# Shaping a nanobody against a PIN domain protein

The target is a PIN domain-containing protein from Pseudomonadota. The site is a largely helical surface, where a patch of alanines and leucines lies beside polar and charged residues.

Target sequence: MRVDPSVLLVYERVVVDTNVLLSAALSPNGTPATLLDSLLQVGKLVFSAATFAELEGRIWLPKFDRYLPMDRRRRLLHELNACSIWVDVPPTIAARQFSRDVNDDVFIHTAITAGVSRLVTGDDDLLCLHPLDGLHILSPRQALEELTR

Starting nanobody: QVQLQESGGGLVQAGGSLRLSCAASERIFSRYPMGWFRQGPGKEREFAAAIGLIFGSTYYADSVKGRFTISRDNDKNTVYLQMNSLKPDDTAVYYCAAFSGNFAVSMYDENEYDYWGQGTQVTVSS

The predicted pose of the binder on its target:
Amino acid sequence: MRVDPSVLLVYERVVVDTNVLLSAALSPNGTPATLLDSLLQVGKLVFSAATFAELEGRIWLPKFDRYLPMDRRRRLLHELNACSIWVDVPPTIAARQFSRDVNDDVFIHTAITAGVSRLVTGDDDLLCLHPLDGLHILSPRQALEELTR
Amino acid sequence: QVQLQESGGGLVQAGGSLRLSCAASERIFSRYPMGWFRQGPGKEREFAAAIGLIFGSTYYADSVKGRFTISRDNDKNTVYLQMNSLKPDDTAVYYCAAFSGNFAVSMYDENEYDYWGQGTQVTVSS
Repeated sequence: MRVDPSVLLVYERVVVDTNVLLSAALSPNGTPATLLDSLLQVGKLVFSAATFAELEGRIWLPKFDRYLPMDRRRRLLHELNACSIWVDVPPTIAARQFSRDVNDDVFIHTAITAGVSRLVTGDDDLLCLHPLDGLHILSPRQALEELTR
Repeated sequence: QVQLQESGGGLVQAGGSLRLSCAASERIFSRYPMGWFRQGPGKEREFAAAIGLIFGSTYYADSVKGRFTISRDNDKNTVYLQMNSLKPDDTAVYYCAAFSGNFAVSMYDENEYDYWGQGTQVTVSS
């Protein structure tokens, strides 16, 4: 079984929300981890300063101390920072409102700025916006099914 | 030159446990997902387990799921296969391999692995 070449082009660059990244880190046998390791083999994640800061702020929360050793958290942040594409979101895009929660809009702002066609999230407030013009907003399961088709 | 080296094989009674190790060169370990395959007497080599590179996603053949655990130690450039509740059918030469293919759907396909160890024998007696 092989990855469809047209799907490889679509996932060359992708935005993934913070909760999906954290879920992948916490559960290596879950769909988010399978998806993320698959995406990183064929493409790159896209971050903005805002979306990476959210990941960084969340991954160090004390509630993860039992589940994610500090060295693993440092290594993950280092690898994601090194392996990913970065965009600077213009103020005009950063001011646009898409969802009920402005903190979730940063993922859409990043995706639009980067010109990517896929945003992966488990958040219903974002999923309900699908499709947003040329941006497909998919759950981790939907994205994995599309990548493996 | 040897880039992957298995160890930890041996003879074990049914119901027992054994841990296999695969020491990899830093260049291989840091660049490729890693897997374990096995070949039993008179059988074709089959996938047993694999582990992803960044998030450590894990993959298991149905025949070993729940009994075998794959893990990695980044300080030692080593992948482990913890084998519990061993059965005579688990008797095989176990091979460590590095995955060089596209990730998502081909981890089970031995033809997508470009680097292989020499193998280590595991024998499970009744």

Numbering runs sequentially along each chain, without an antibody scheme. At the start, the binder's CDR2 makes most of the contact, laying F55 on the hydrophobic patch and hydrogen bonding to target D37. All structures and binding effects here are computed, not measured. Each round mutates the parent sequence, meaning the best design so far.

## Round 1: P33→M and I54→F

Binder P33, in CDR1, rests against target Q41, while I54, in CDR2, contacts target L40 and bonds to D37 through its backbone. Benchmarked against the parent sequence, the variant ranks lower for predicted binding and is dropped. F54 keeps both contacts, but M33 only grazes Q41. That loss may be the cost, though the mutations are not separated.

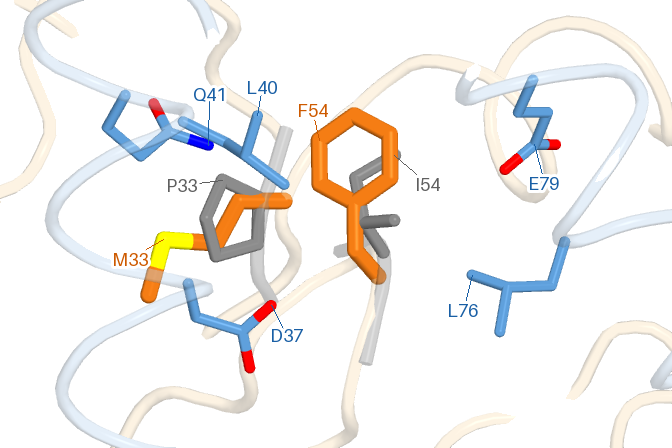
I54→F and P33→M near target D37, L40 and Q41, with old side chains gray, new ones orange and target residues blue. These views use one predicted model apiece and draw its polar contacts as dashes; only those that persist from model to model count as bonds in the text.

## Round 2: L53→R

Binder L53, in CDR2, only brushes target D37. Introduced into the binder, L53→R leaves predicted affinity about the same, and the parent sequence stays. The arginine is just as marginal against D37 and apparently finds no partner for its charge.

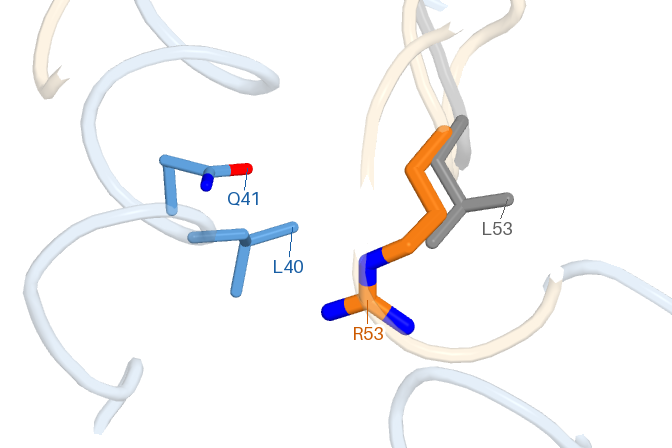
L53→R, shown with target L40 and Q41.

## Round 3: S57→G

Binder S57, in CDR2, sits against target A33 and D37, bonding to the aspartate through both backbone and hydroxyl. S57→G greatly weakens predicted binding and is discarded. The variant cannot be placed reliably on the target. Glycine removes the hydroxyl and probably loosens the loop around the carboxylate.

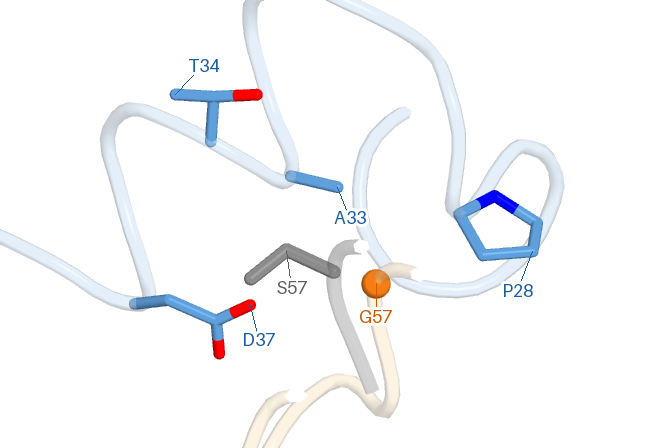
S57→G, shown with target P28, A33, T34 and D37.

## Round 4: S57→N, F99→V and N102→T

Binder S57 grips target D37, while in CDR3, F99 skims target Q41 and N102 skims V3 and V42. Following these mutations, modelled binding is sharply reduced, and none is kept. No dependable pose emerges. Asparagine may be too long to reproduce the serine's bond, but the CDR3 changes could also contribute.

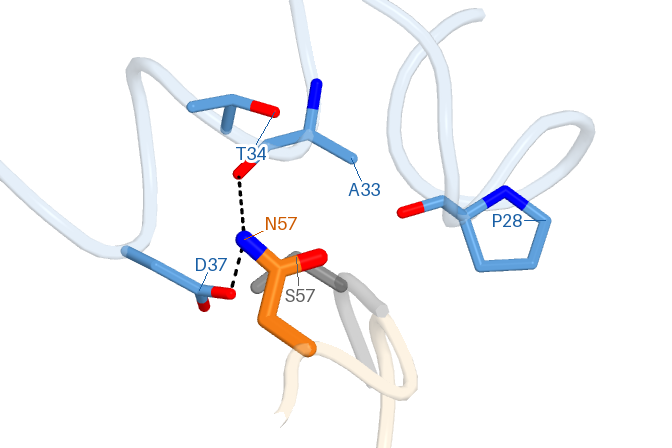
S57→N beside target P28, A33, T34 and D37.

## Round 5: M34→L and V105→A

Binder M34, in CDR1, has no stable target contact, and V105, in CDR3, lies against target M1 and T148. The pair makes for a better predicted binder and becomes the parent sequence. L34 stays off the interface, A105 retains T148, and binder A104 gains a backbone hydrogen bond to target S38. The smaller alanine may let CDR3 settle closer, although an internal effect of L34 is possible.

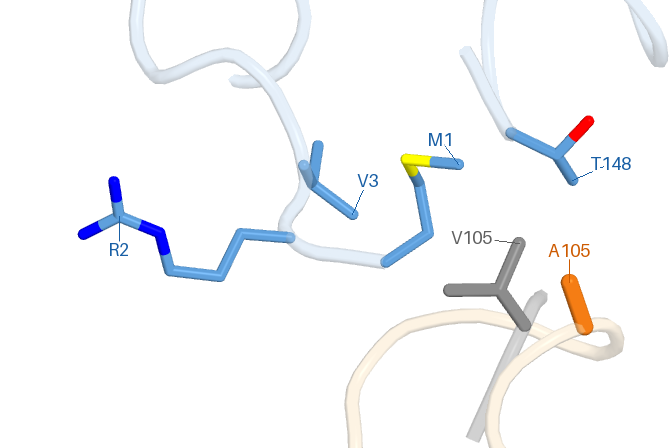
V105→A among target M1, R2, V3 and T148.

## Round 6: F55→G, G56→R and Y59→E

In CDR2, F55 covers target A24, A25, A33, L36, L40, L76 and L80, G56 bonds to D37 through its backbone, and Y59 leans on T34. Against the parent sequence, the variant ranks far lower for predicted binding and is dropped. Its placement is uncertain. Losing the aromatic ring is a plausible cause, but either new charge could add to the damage.

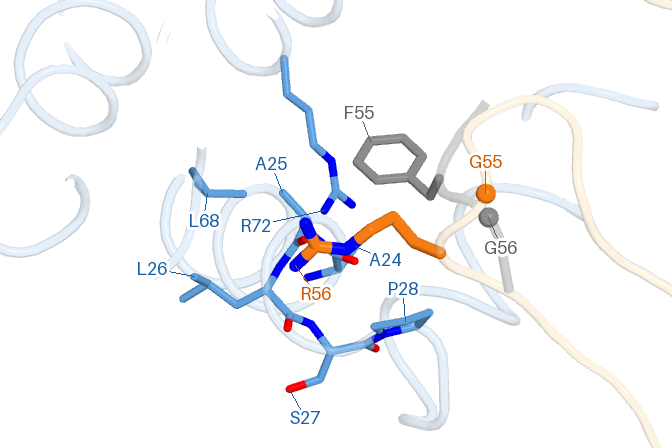
F55→G and G56→R, with the variant laid onto the earlier design's pose, near target A24, A25, P28 and R72.

## Round 7: I54→W and F103→Y

Binder I54 contacts target L40 and D37, and F103, in CDR3, nestles among target V3, L8, V42 and L147. Together the mutations give a computed affinity that is essentially conserved, and neither is adopted. W54 adds Q41, and Y103 cedes L8 to binder N102, while the bond from A104 to target S38 disappears. Gains and losses may cancel.

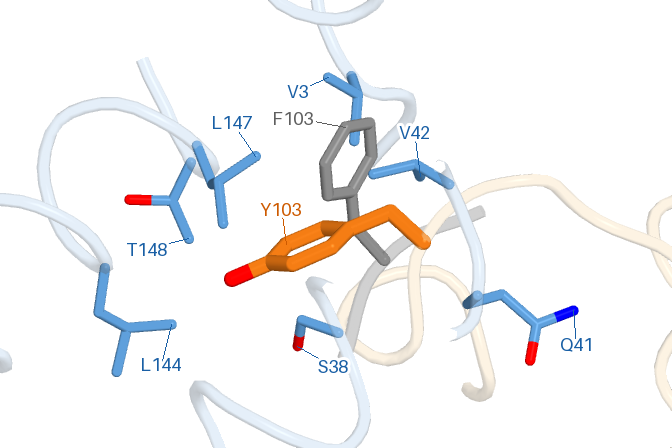
F103→Y, shown with target V3, S38, V42 and L147.

## Round 8: F103→Y, M107→R and D114→I

All three lie in CDR3: F103 contacts target V3, L8, V42 and L147, M107 grazes Q41, and D114 has no steady partner. The combination strengthens predicted binding and is carried forward. Y103 now lies against target D37, R107 brushes T34, and binder N102 gains V3. Binder S57, Y59 and F99 lose their packing against D37, T34 and Q41, respectively. These contacts do not clearly explain the gain, and no single mutation can claim it.

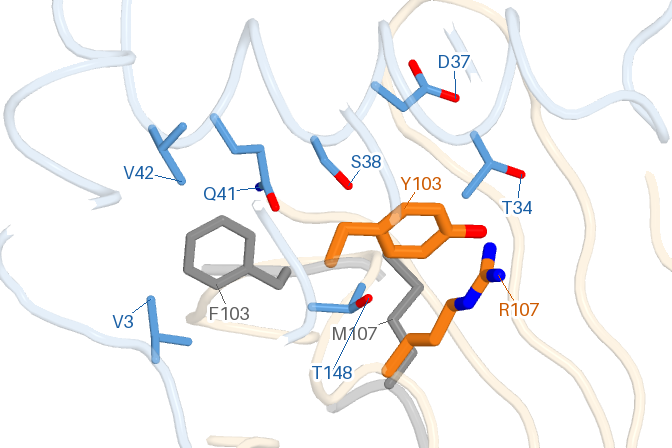
F103→Y and M107→R near target V3, T34, D37 and Q41.

## Round 9: F55→T

Binder F55 spans target A24, A25, A33, L36, L40 and L76. Following F55→T, predicted binding is greatly reduced, so phenylalanine stays. No reliable pose remains. With this position changed alone, the likely explanation is that a short, partly polar side chain cannot cover so broad a hydrophobic patch.

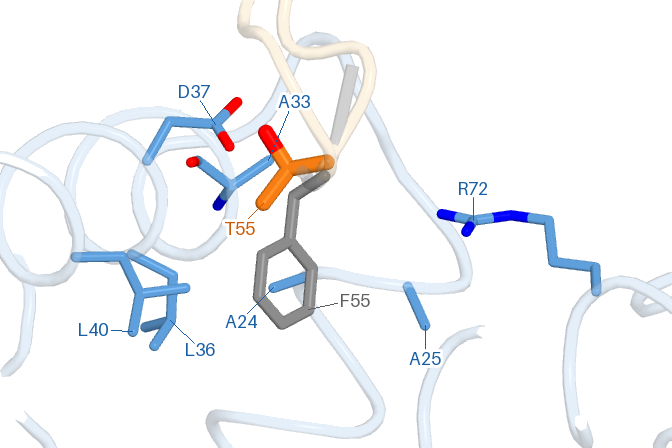
F55→T, with the variant laid onto the earlier design's pose, near target A24, A25, L36 and L40.

## Round 10: P33→E and N102→R

Binder P33 rests on target Q41, and N102 on target V3. These mutations make for a much worse predicted binder and are discarded. E33 hardly reaches Q41, and R102 finds no steady partner. Despite some added CDR2 packing, binder T58 and A104 lose their hydrogen bonds to target P28 and S38, and Y103 leaves D37. One or both long, charged side chains may unsettle the loops.

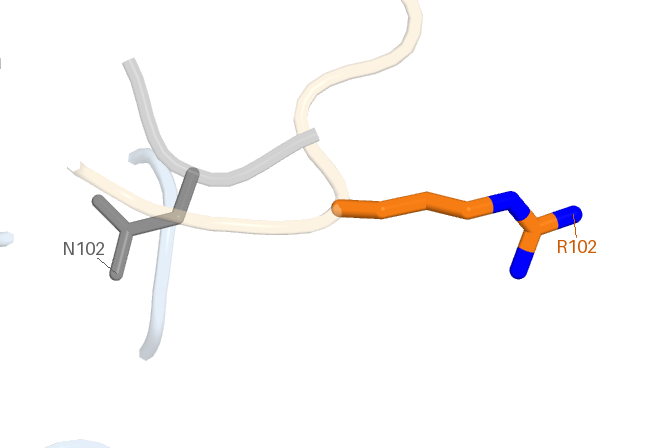
N102→R, with the old binder laid onto the new pose and no target residue close enough to draw.

## Round 11: Y103→F and S106→G

In CDR3, Y103 lies against target D37, while S106 has no lasting contact. Compared with the parent sequence, the variant ranks about equally for predicted binding and is not adopted. F103 moves to target Q41, and A105 trades T148 for V3. CDR2 gains packing but loses its bond to P28. The tyrosine hydroxyl seems dispensable, at least alongside G106.

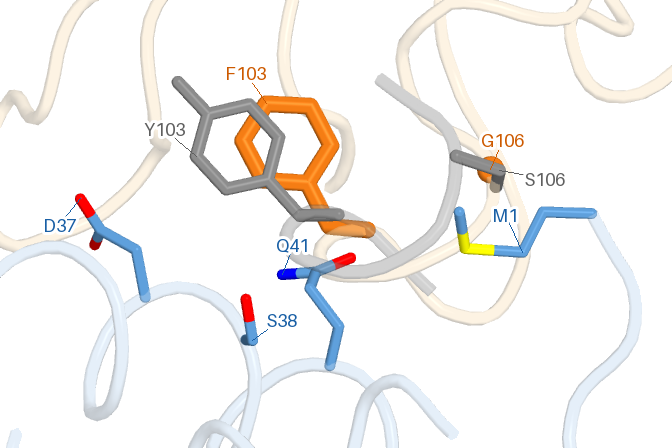
Y103→F and S106→G, shown with target M1, D37, S38 and Q41.

## Round 12: F55→S

Binder F55 sets its ring on the target's alanine and leucine patch and its backbone against D37. Introducing serine severely compromises predicted affinity, and the parent sequence stands. The variant has no trustworthy pose. As with threonine and glycine, the missing hydrophobic bulk is the probable reason.

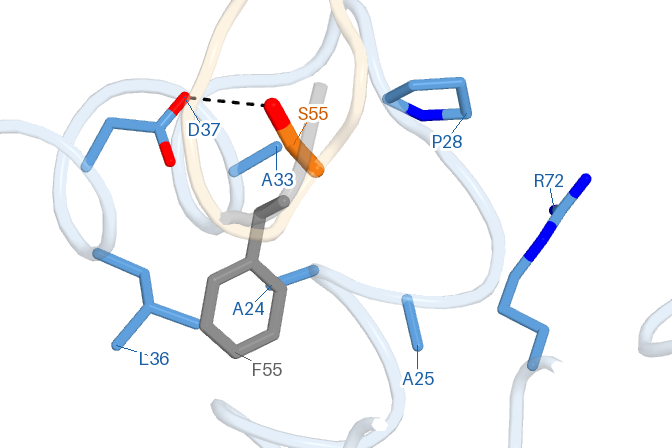
F55→S beside target A24, A25, A33, L36 and D37.

## Round 13: G56→A, S106→V and R107→Q

Binder G56 bonds to target D37 through its backbone, S106 has no steady contact, and R107 skims target T34. The set weakens predicted binding and is dropped. A56 keeps the bond, and neither V106 nor Q107 engages the target. Binder Y59 regains T34, while A105 loses T148. A strained CDR2 turn or a displaced CDR3 could each account for this.

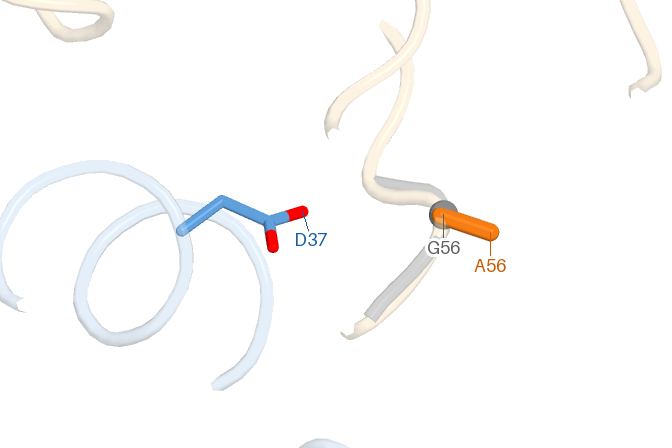
G56→A beside target D37.

## Round 14: A105→S

Binder A105 sets its methyl against target T148. Following A105→S, computed binding is sharply reduced, so alanine stays. S105 merely brushes target M1, and its neighbours rearrange: N102 loses V3, Y103 swaps D37 for L8, and A104 loses its bond to S38. A hydroxyl here probably disturbs the seating of the whole loop.

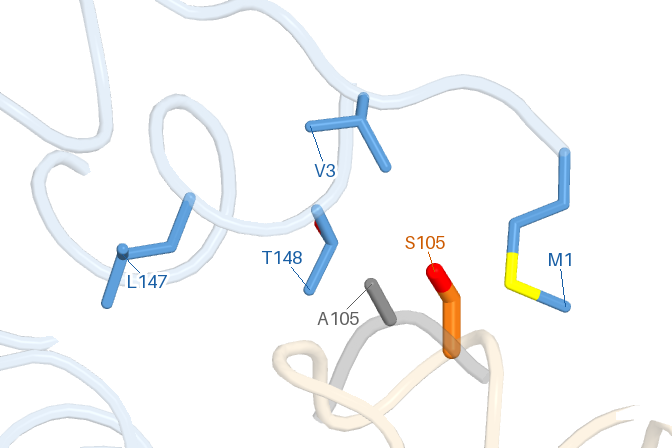
A105→S among target M1, V3, L147 and T148.

## Round 15: L53→R

In the current parent sequence, binder L53 still only grazes target D37. Here L53→R makes for a better predicted binder and is kept. R53 forms a salt bridge with target E79, which apparently outweighs the lost backbone bond between binder T58 and target P28. The same mutation is neutral in round 2, so the changes adopted since may bring E79 within reach.

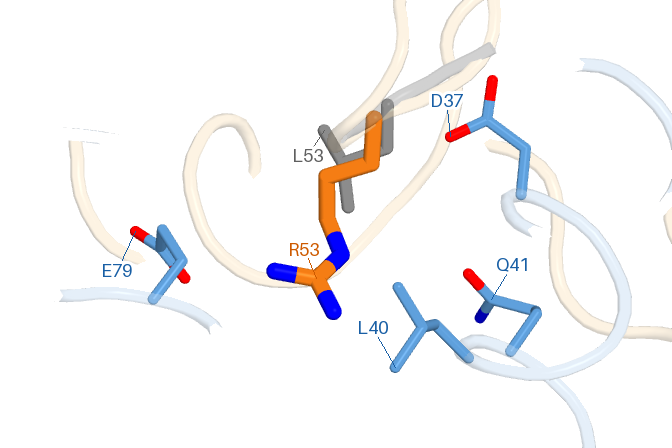
L53→R, shown with target D37, L40, Q41 and E79.

## Round 16: R31→D, G52→E and E112→W

Binder R31, in CDR1, skims target Q41, G52, in CDR2, skims D37, and E112, in CDR3, has no stable contact. Benchmarked against the parent sequence, the variant ranks far lower for predicted binding and is discarded. D31 and W112 find no steady partners. E52 hydrogen bonds to Q41 but presses its negative charge against D37. The pose shifts, and although Y103 gains hydrophobic contacts, P33 loses Q41 and I54 loses D37 and E79. Repulsion is the likeliest cause, though G52→E is not tested alone.

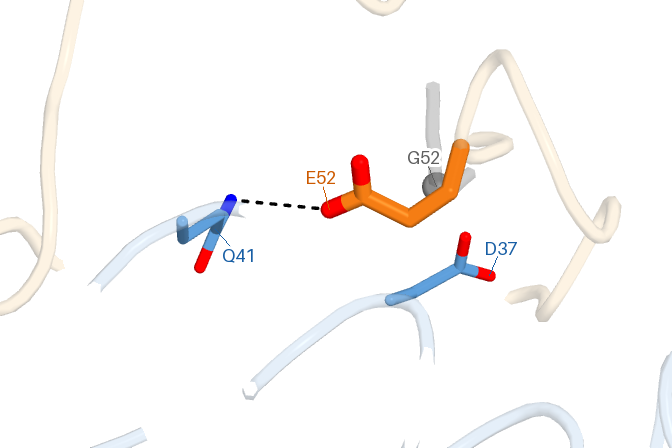
G52→E beside target D37 and Q41.

## The final design

The best design comes from round 15 and carries M34→L, L53→R, F103→Y, V105→A, M107→R and D114→I. It ranks far above the start for predicted binding, and its interface is modelled with confidence.

Final sequence: QVQLQESGGGLVQAGGSLRLSCAASERIFSRYPLGWFRQGPGKEREFAAAIGRIFGSTYYADSVKGRFTISRDNDKNTVYLQMNSLKPDDTAVYYCAAFSGNYAASRYDENEYIYWGQGTQVTVSS

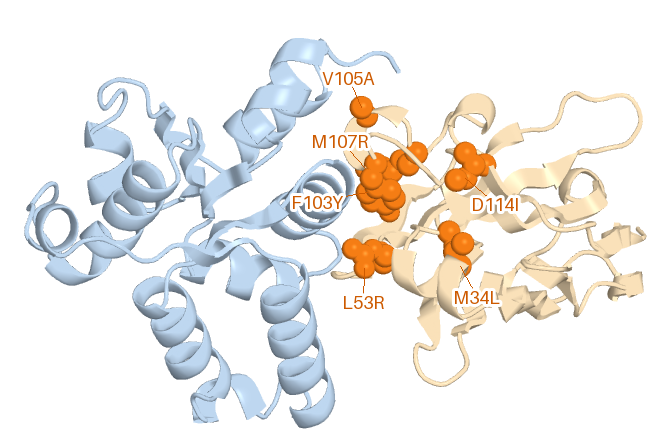
The final complex, with the target pale blue, the binder pale orange and side chains that differ from the start as orange spheres.

## What this target wants from a binder

The predictions favor a CDR2 that covers the hydrophobic patch while cradling target D37. That means a large hydrophobic side chain at binder position 55, here phenylalanine, serine at 57, and backbone hydrogen bonds from 54 through 57. Glycine is the safest choice at 52 and 56, while 54 appears to tolerate more hydrophobic bulk. Arginine at 53 helps when it can reach target E79.

Around this core, they favor proline at binder position 33 against target Q41, and a CDR3 seated on V3, S38 and T148. There, N102 and the A104 backbone bond to S38, position 103 accepts either phenylalanine or tyrosine, and 105 does best small and nonpolar.

The clearest things to avoid are small polar residues at 55, glycine at 57 and serine at 105. Combined mutations also argue, less firmly, against negative charge beside target D37 and long, charged side chains at binder positions 33 and 102.